# A nanobody against anti-sigma-F factor Fin

The binder covers a mostly helical surface of Fin, an anti-sigma-F factor from Alicyclobacillus, along with parts of its strands and loops. Hydrophobic patches lie beside acidic side chains and a histidine. The binder is a nanobody, which meets this surface with its long CDR3 loop, a few CDR1 and CDR2 residues, and part of its framework.

Target sequence: MRFEYVCRYCRQKIGAVENPRWSLGDAMERLGLHHLDPDHQQDVIRPREDQIEIQTVCDTCEQAVARHPELLLEGSIIQ

Starting nanobody: EVQLVESGGGLVKPGGSLRLSCAASGFTVSEVIMAWFRQAPGKEREFVSAIDSDGIIRYARSVKGRFTISRDNAKNSLYLQMNSLRAEDTAVYYCAALGHYYLGGIRIASVYWGQGTLVTVSS

In silico complex, binder last:
């Protein structure tokens, strides 16, 4: 299974982990994703047709959010 | 687990003052971007103020000079001092954070919101 880390704002690919022997459950345990609460797991973990995307924020976009904090609205989870 | 809990909202007359608090747990407020937003009935949630990990502060034009954002690292809390309140400041006020953690050497960031606290400015 392939896991790709993608910036939620600019869609830049930050990195990837690929292991054909891992299930989603194996990956959640080994990557520590099971420590996220369920709402954030659903926000962060995005299944795609042939891989799993892990949503994050790249350094450039984090600097952009610091300069324009209204961007927090576009990356948020509604509870 | 990450949690943000706002308090300090209430009813106040125009020209009055209120101080909002946001107690944070699960991360350190000085290490992340922290912000206040507000949502008036029938309107979209809008930016009010923010403070970043370097301590740089920003305000929306409509509140600059009247509102002051601050944080207390010992209490792990964010504050919004609101002075010279106007009827248009009536809204639910939300605390927000851009939280970080690392998984497999990769930084993961998510946005967290509190439940909101209602501020009503009315004569």
């Amino acid at each position: 299974m392939r896991f790709e880390y993608v910036c939620r704002y600019c869609r830049q690919k930050i990195g990837a982990v690929e292991n054909p022997r891992w299930s989603l459950g194996d990956a959640m345990e080994r990557l520590g994703l099971h420590h996220l609460d369920p709402d954030h797991q659903q926000d962060v973990i995005r299944p795609r047709e042939d891989q799993i995307e892990i949503q994050t924020v790249c350094d450039t976009c984090e600097q952009a959010v610091a300069r324009h904090p209204e961007l927090l609205l576009e990356g948020s989870i509604i509870q | 687990e990450v949690q943000l809990v706002e308090s300090g909202g209430g009813l106040v007359k125009p020209g009055g003052s209120l101080r909002l608090s946001c107690a944070a747990s699960g991360f350190t407020v000085s290490e992340v971007i922290m912000a206040w937003f507000r949502q008036a009935p029938g309107k979209e949630r809008e930016f009010v103020s923010a403070i970043d990990s370097d301590g740089i502060i920003r305000y929306a034009r409509s509140v600059k000079g009247r509102f002051t954002i601050s944080r207390d690292n010992a209490k792990n809390s964010l504050y919004l001092q609101m002075n010279s309140l106007r009827a248009e400041d009536t809204a639910v006020y939300y605390c927000a954070a851009l939280g970080h953690y690392y998984l497999g050497g990769i930084r993961i960031a998510s946005v967290y919101w509190g439940q909101g606290t209602l501020v009503t400015v009315s004569s």

All structures and effects here come from computational prediction, not measurement. Numbering runs sequentially along each chain instead of following an antibody scheme. Each design makes substitutions in the binder, starting from the best design so far and compared with it. Only improvements carry forward.

## The flanks of CDR3

Q: Would a design with L to V at position 98 and S to M at position 110 bind less well than the starting nanobody?

A: Yes, it is predicted to bind less well. The shorter V98 keeps target E62 but loses V65. M110 rests against target L33 and V44, where serine made only glancing contacts. The binder also shifts, and neither substitution can be blamed alone.

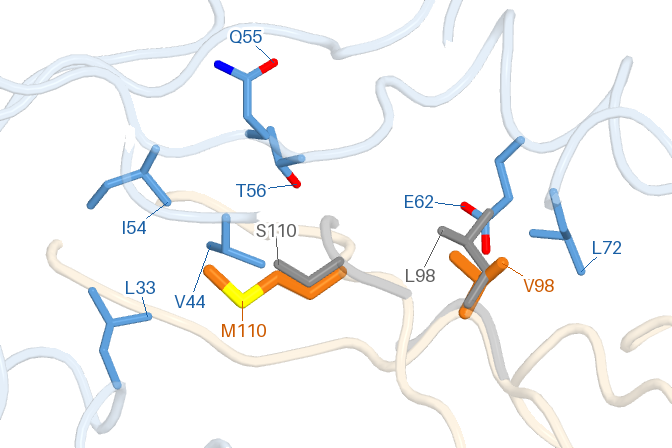
L to V at position 98 and S to M at position 110 near target L33, V44 and E62, with the old binder overlaid on the new pose (old side chains gray, new orange, target blue). Each close-up shows one of several predicted models, with close polar atoms joined by dashes; the text counts only contacts that most of the models share.

Q: Would V to Y at position 111 likely compromise the binder's hold?

A: Yes, a weaker hold is predicted. Valine sits against target L72 and S76. Tyrosine may be too bulky here, but its placement is too uncertain to show why it fares worse.

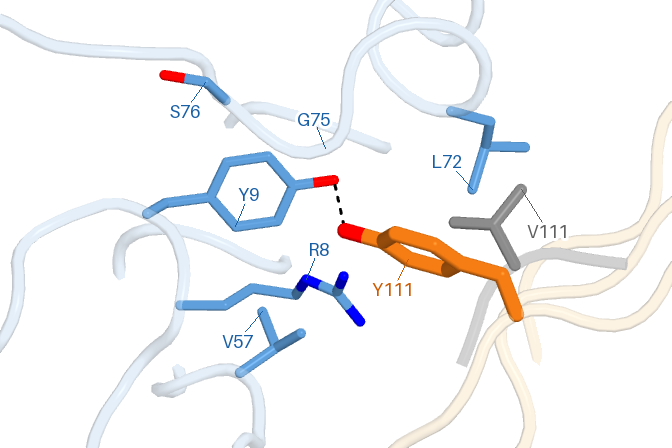
V to Y at position 111, near target L72, G75 and S76.

## CDR3 along the strands and neighboring helix

Q: Is the design with I to M at position 108 a poorer binder than the best design so far?

A: No, it is predicted to be better, and M108 carries forward. Both side chains touch target Y5, but methionine trades target V44 for T56. Its flexible chain may fit these strands better. Binder Y101 also gains packing and a hydrogen bond with target H40, while binder R107 loses its backbone hydrogen bond to target T56.

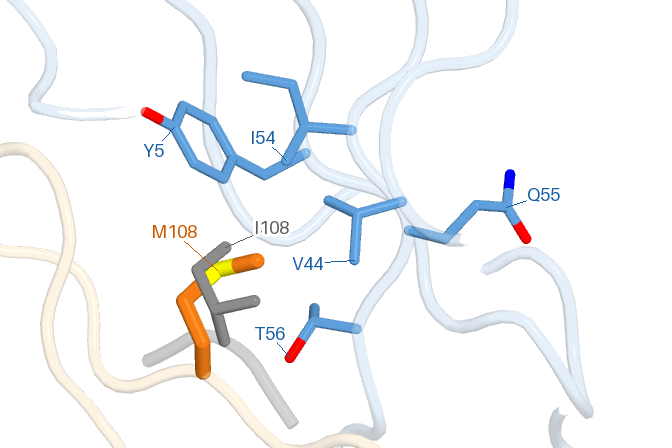
I to M at position 108, near target Y5, V44 and T56.

Q: Is S to H at position 110 a gain or a loss for binding?

A: It is a predicted gain, and H110 is kept. Serine hydrogen-bonds to target H40, whereas histidine lies against target H40 and D43 and hydrogen-bonds to D43. A ring offering both packing and polarity seems to suit this patch, although binder Y112 loses its hydrogen bond to target H40.

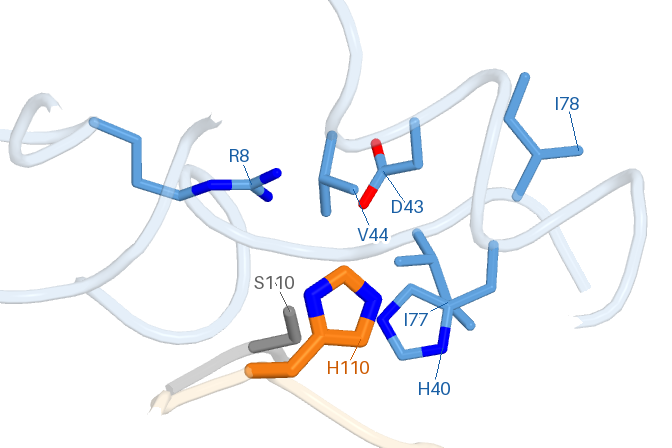
S to H at position 110, near target H40 and D43.

Q: What is the expected affinity change for M to Y at position 108?

A: A large decrease is expected. Tyrosine keeps target Y5, exchanges T56 for L33 and I54, and hydrogen-bonds to the target's L31 backbone. However, binder Y101 loses target H40, and binder L103 loses target L33. The rigid ring may make its contacts at its neighbors' expense.

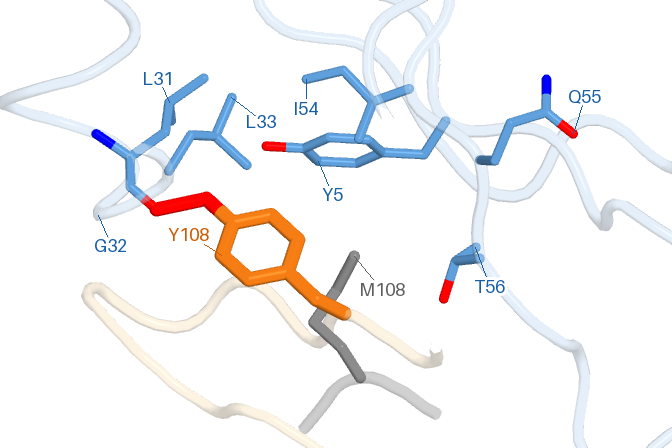
M to Y at position 108, near target Y5, L31, L33 and I54.

Q: Would the design with I to R at position 106 bind less well?

A: No, it is predicted to bind about as well, and I106 stays. Either side chain leans on target Y5, so arginine's hydrocarbon stem may stand in for isoleucine.

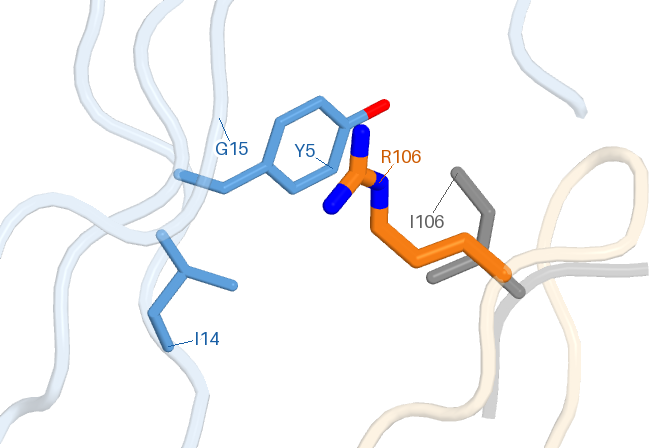
I to R at position 106, near target Y5.

Q: Would H to L at position 110 likely compromise the hold on Fin?

A: Yes, the modelled hold weakens. Leucine touches target L36 instead of H40 and D43, and its side chain cannot hydrogen-bond. Binder Y101 loses target H40 as well. Hydrophobic contact appears to be a poor replacement for this polar network.

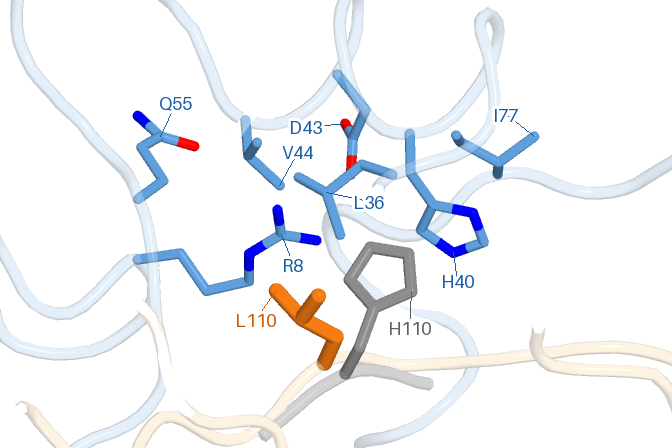
H to L at position 110, near target L36, H40 and D43.

## Across the target's helices

Q: Does Y to V at position 101 make a poorer binder?

A: Yes, a far poorer one is predicted. Tyrosine covers target L36 and H40 and hydrogen-bonds to H40. Valine, probably too short, makes no lasting contact, and binder H110 also loses its packing against target D43.

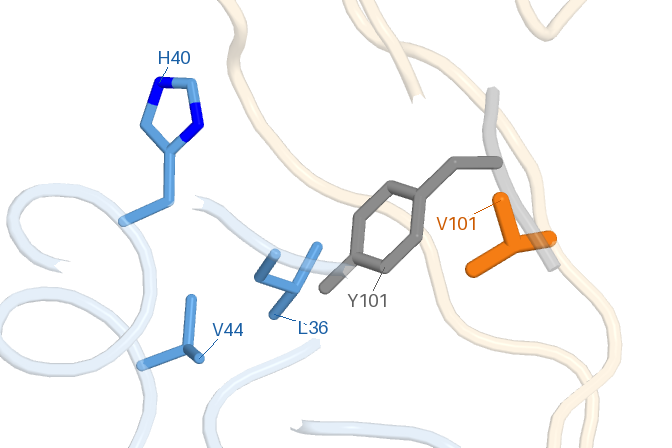
Y to V at position 101, near target L36 and H40.

Q: Is R to L at position 58 a gain or a loss for binding?

A: The prediction is a wash, so R58 stays. In CDR2, leucine still touches target R67 and P69 but gives up arginine's hydrogen bonds to the target backbone at A66 and R67. Those bonds apparently add little overall.

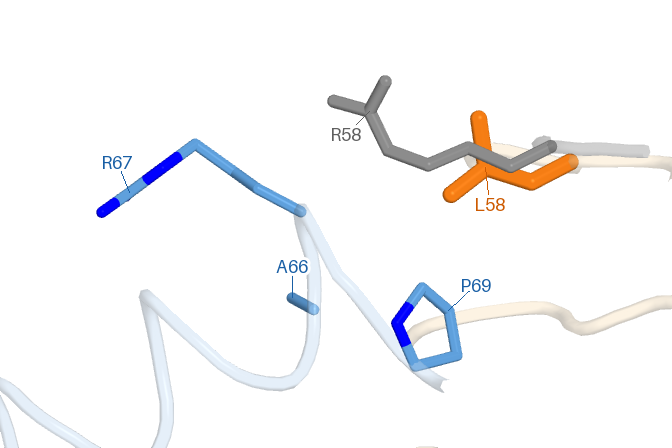
R to L at position 58, near target A66, R67 and P69.

Q: What affinity change is expected from L to I at position 98?

A: A decrease is expected. Isoleucine adds target V65 and L72 to leucine's contact with E62. Yet binder R107 loses its salt bridge to target E62, and binder V111 loses target S76. Branching near the backbone, shared with the earlier valine, may unsettle CDR3.

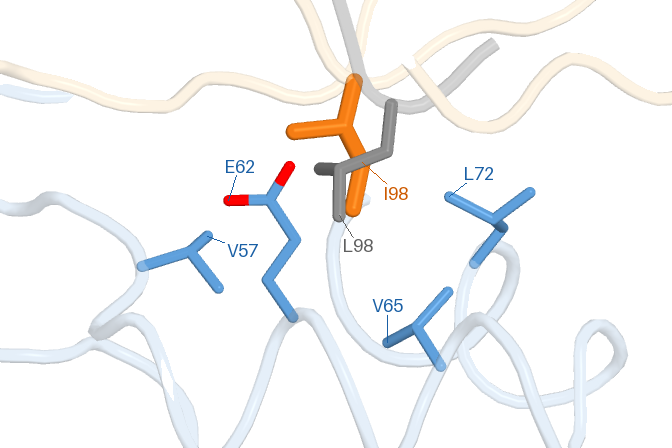
L to I at position 98, near target E62, V65 and L72.

Q: Would a design with I to H at position 33 and A to W at position 50 bind less well?

A: Yes, weaker binding is predicted. In CDR1, histidine trades target V65 and A66 for packing and a hydrogen bond with E62. In CDR2, tryptophan spreads beyond target P69 onto V65, A66 and L72. Binder R107 again loses its salt bridge to target E62, which may matter, but the substitutions' effects cannot be separated.

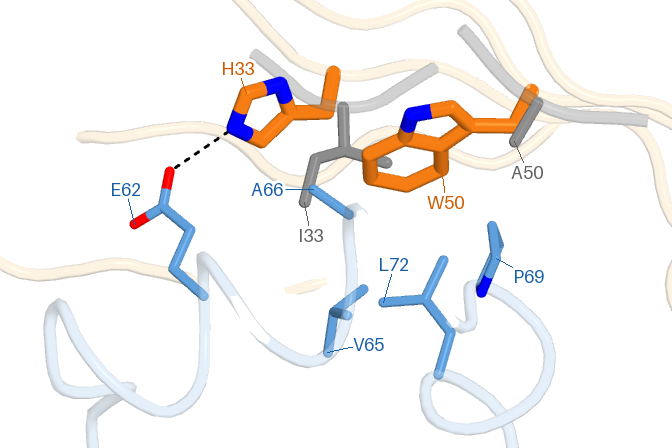
I to H at position 33 and A to W at position 50, near target E62, V65 and P69.

## Around CDR3 and CDR1

Q: Would Y to N at position 101 with Y to Q at position 112 likely compromise the hold?

A: Yes, the predicted hold is much weaker. N101 only grazes target L36 and loses H40, while Q112 keeps its contact with target H40 and adds a hydrogen bond. Losing binder Y101 is a plausible cause, given the valine result, though this pair does not isolate it.

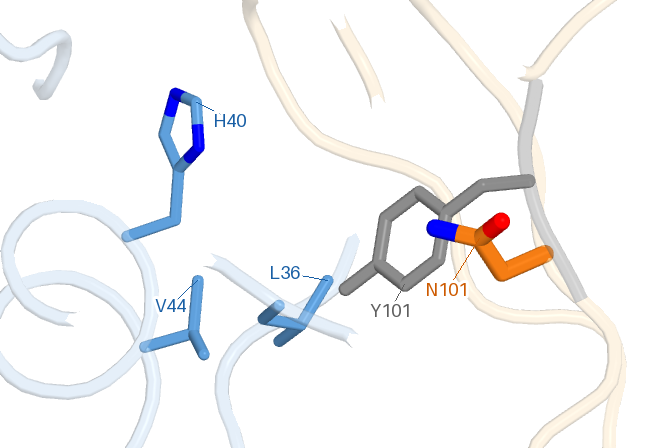
Y to N at position 101, near target L36 and H40.

Q: Is a design with H to Y at position 100 and M to S at position 108 a poorer binder?

A: Yes, it is computed to be poorer. Y100 preserves histidine's packing and hydrogen bond with target E62, but S108 scarcely reaches target Y5 and T56. Lost methionine packing is the likelier explanation, although either substitution could contribute.

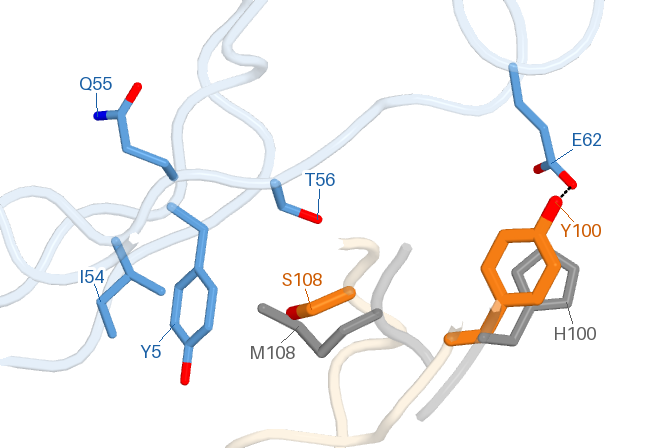
H to Y at position 100 and M to S at position 108, near target Y5, T56 and E62.

Q: Is E to S at position 31 with V to I at position 111 a gain or a loss?

A: It is a predicted gain, and both carry forward. Binder position 31, in CDR1, has no stable target contact before or after. I111 keeps target L72 and touches G75 instead of S76. Slightly more hydrophobic bulk may fit better, but the credit belongs to the pair.

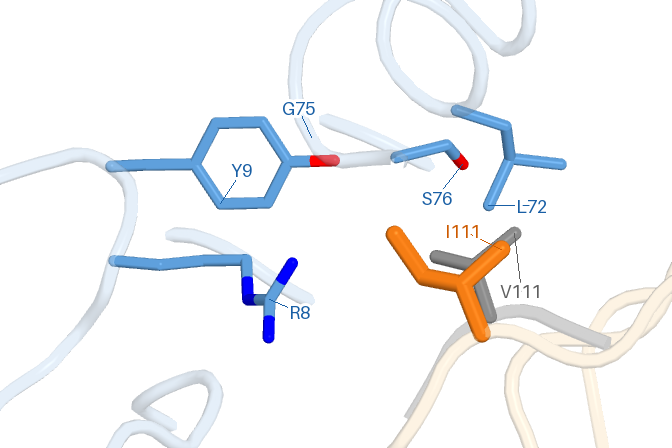
V to I at position 111, near target L72, G75 and S76.

Q: What is the expected affinity change for Y to K at position 101?

A: A large decrease is expected. Lysine still reaches target L36 but loses both the packing and the hydrogen bond with H40, suggesting that length alone cannot replace tyrosine's ring and hydroxyl.

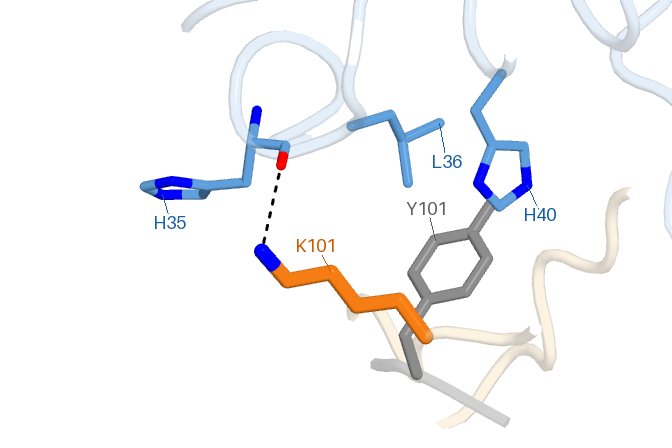
Y to K at position 101, near target L36 and H40.

Q: Would a design with A to W at position 35 and L to Y at position 103 bind less well?

A: Yes, it is predicted to bind far less well. Beforehand, binder A35 in CDR1 just brushes target L72, and binder L103 nestles against target L31, G32 and L33. Neither new ring can be placed reliably, so crowding is only a guess.

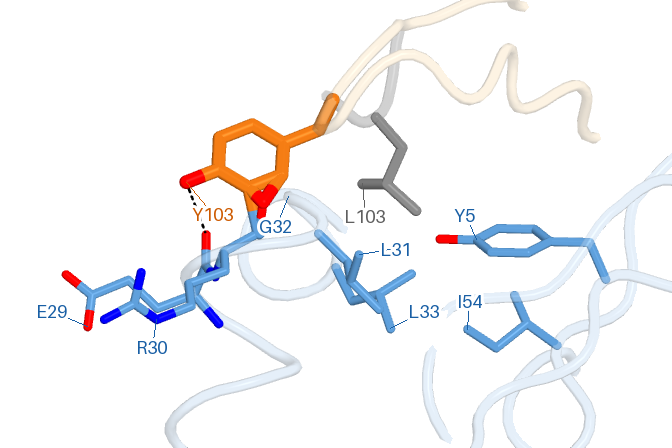
L to Y at position 103, near target L31, G32 and L33.

Q: Would I to L at position 33 likely compromise the binder's hold?

A: That is unlikely, as the predicted hold is about the same, and I33 stays. Leucine keeps target V65 and A66 and adds L72 without evident benefit.

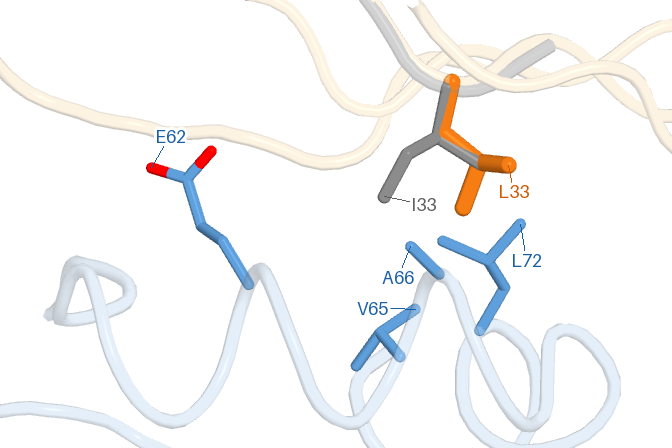
I to L at position 33, near target V65, A66 and L72.

## The whole interface

The best design overall combines E to S at position 31, I to M at position 108, S to H at position 110 and V to I at position 111. It is predicted to bind far better than the starting nanobody, with a confidently modelled interface.

Final sequence: EVQLVESGGGLVKPGGSLRLSCAASGFTVSSVIMAWFRQAPGKEREFVSAIDSDGIIRYARSVKGRFTISRDNAKNSLYLQMNSLRAEDTAVYYCAALGHYYLGGIRMAHIYWGQGTLVTVSS

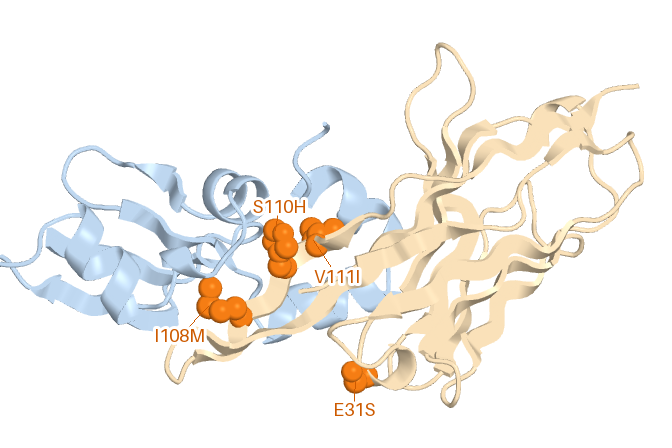
The final complex, with Fin pale blue, the binder pale orange and the substituted side chains as orange spheres.

The predictions favor a CDR3 with tyrosine at 101 and histidine at 110, supplying packing and hydrogen bonds around target H40 and D43. They also favor flexible methionine at 108 against target Y5 and T56, a modest aliphatic side chain at 111 against target L72, and leucine at 98. Binder R107, paired with target D59 and E62, and framework F37, R45, F47 and W113, around target P69 to S76, also carry the interface, though none is varied here.

Binder positions 33, 58 and 106 tolerate the tested substitutions that preserve their packing. The predictions argue against replacing binder Y101, putting leucine at 110, or putting tyrosine at 108 or 111, and against adding contacts at the cost of those that neighboring residues already make.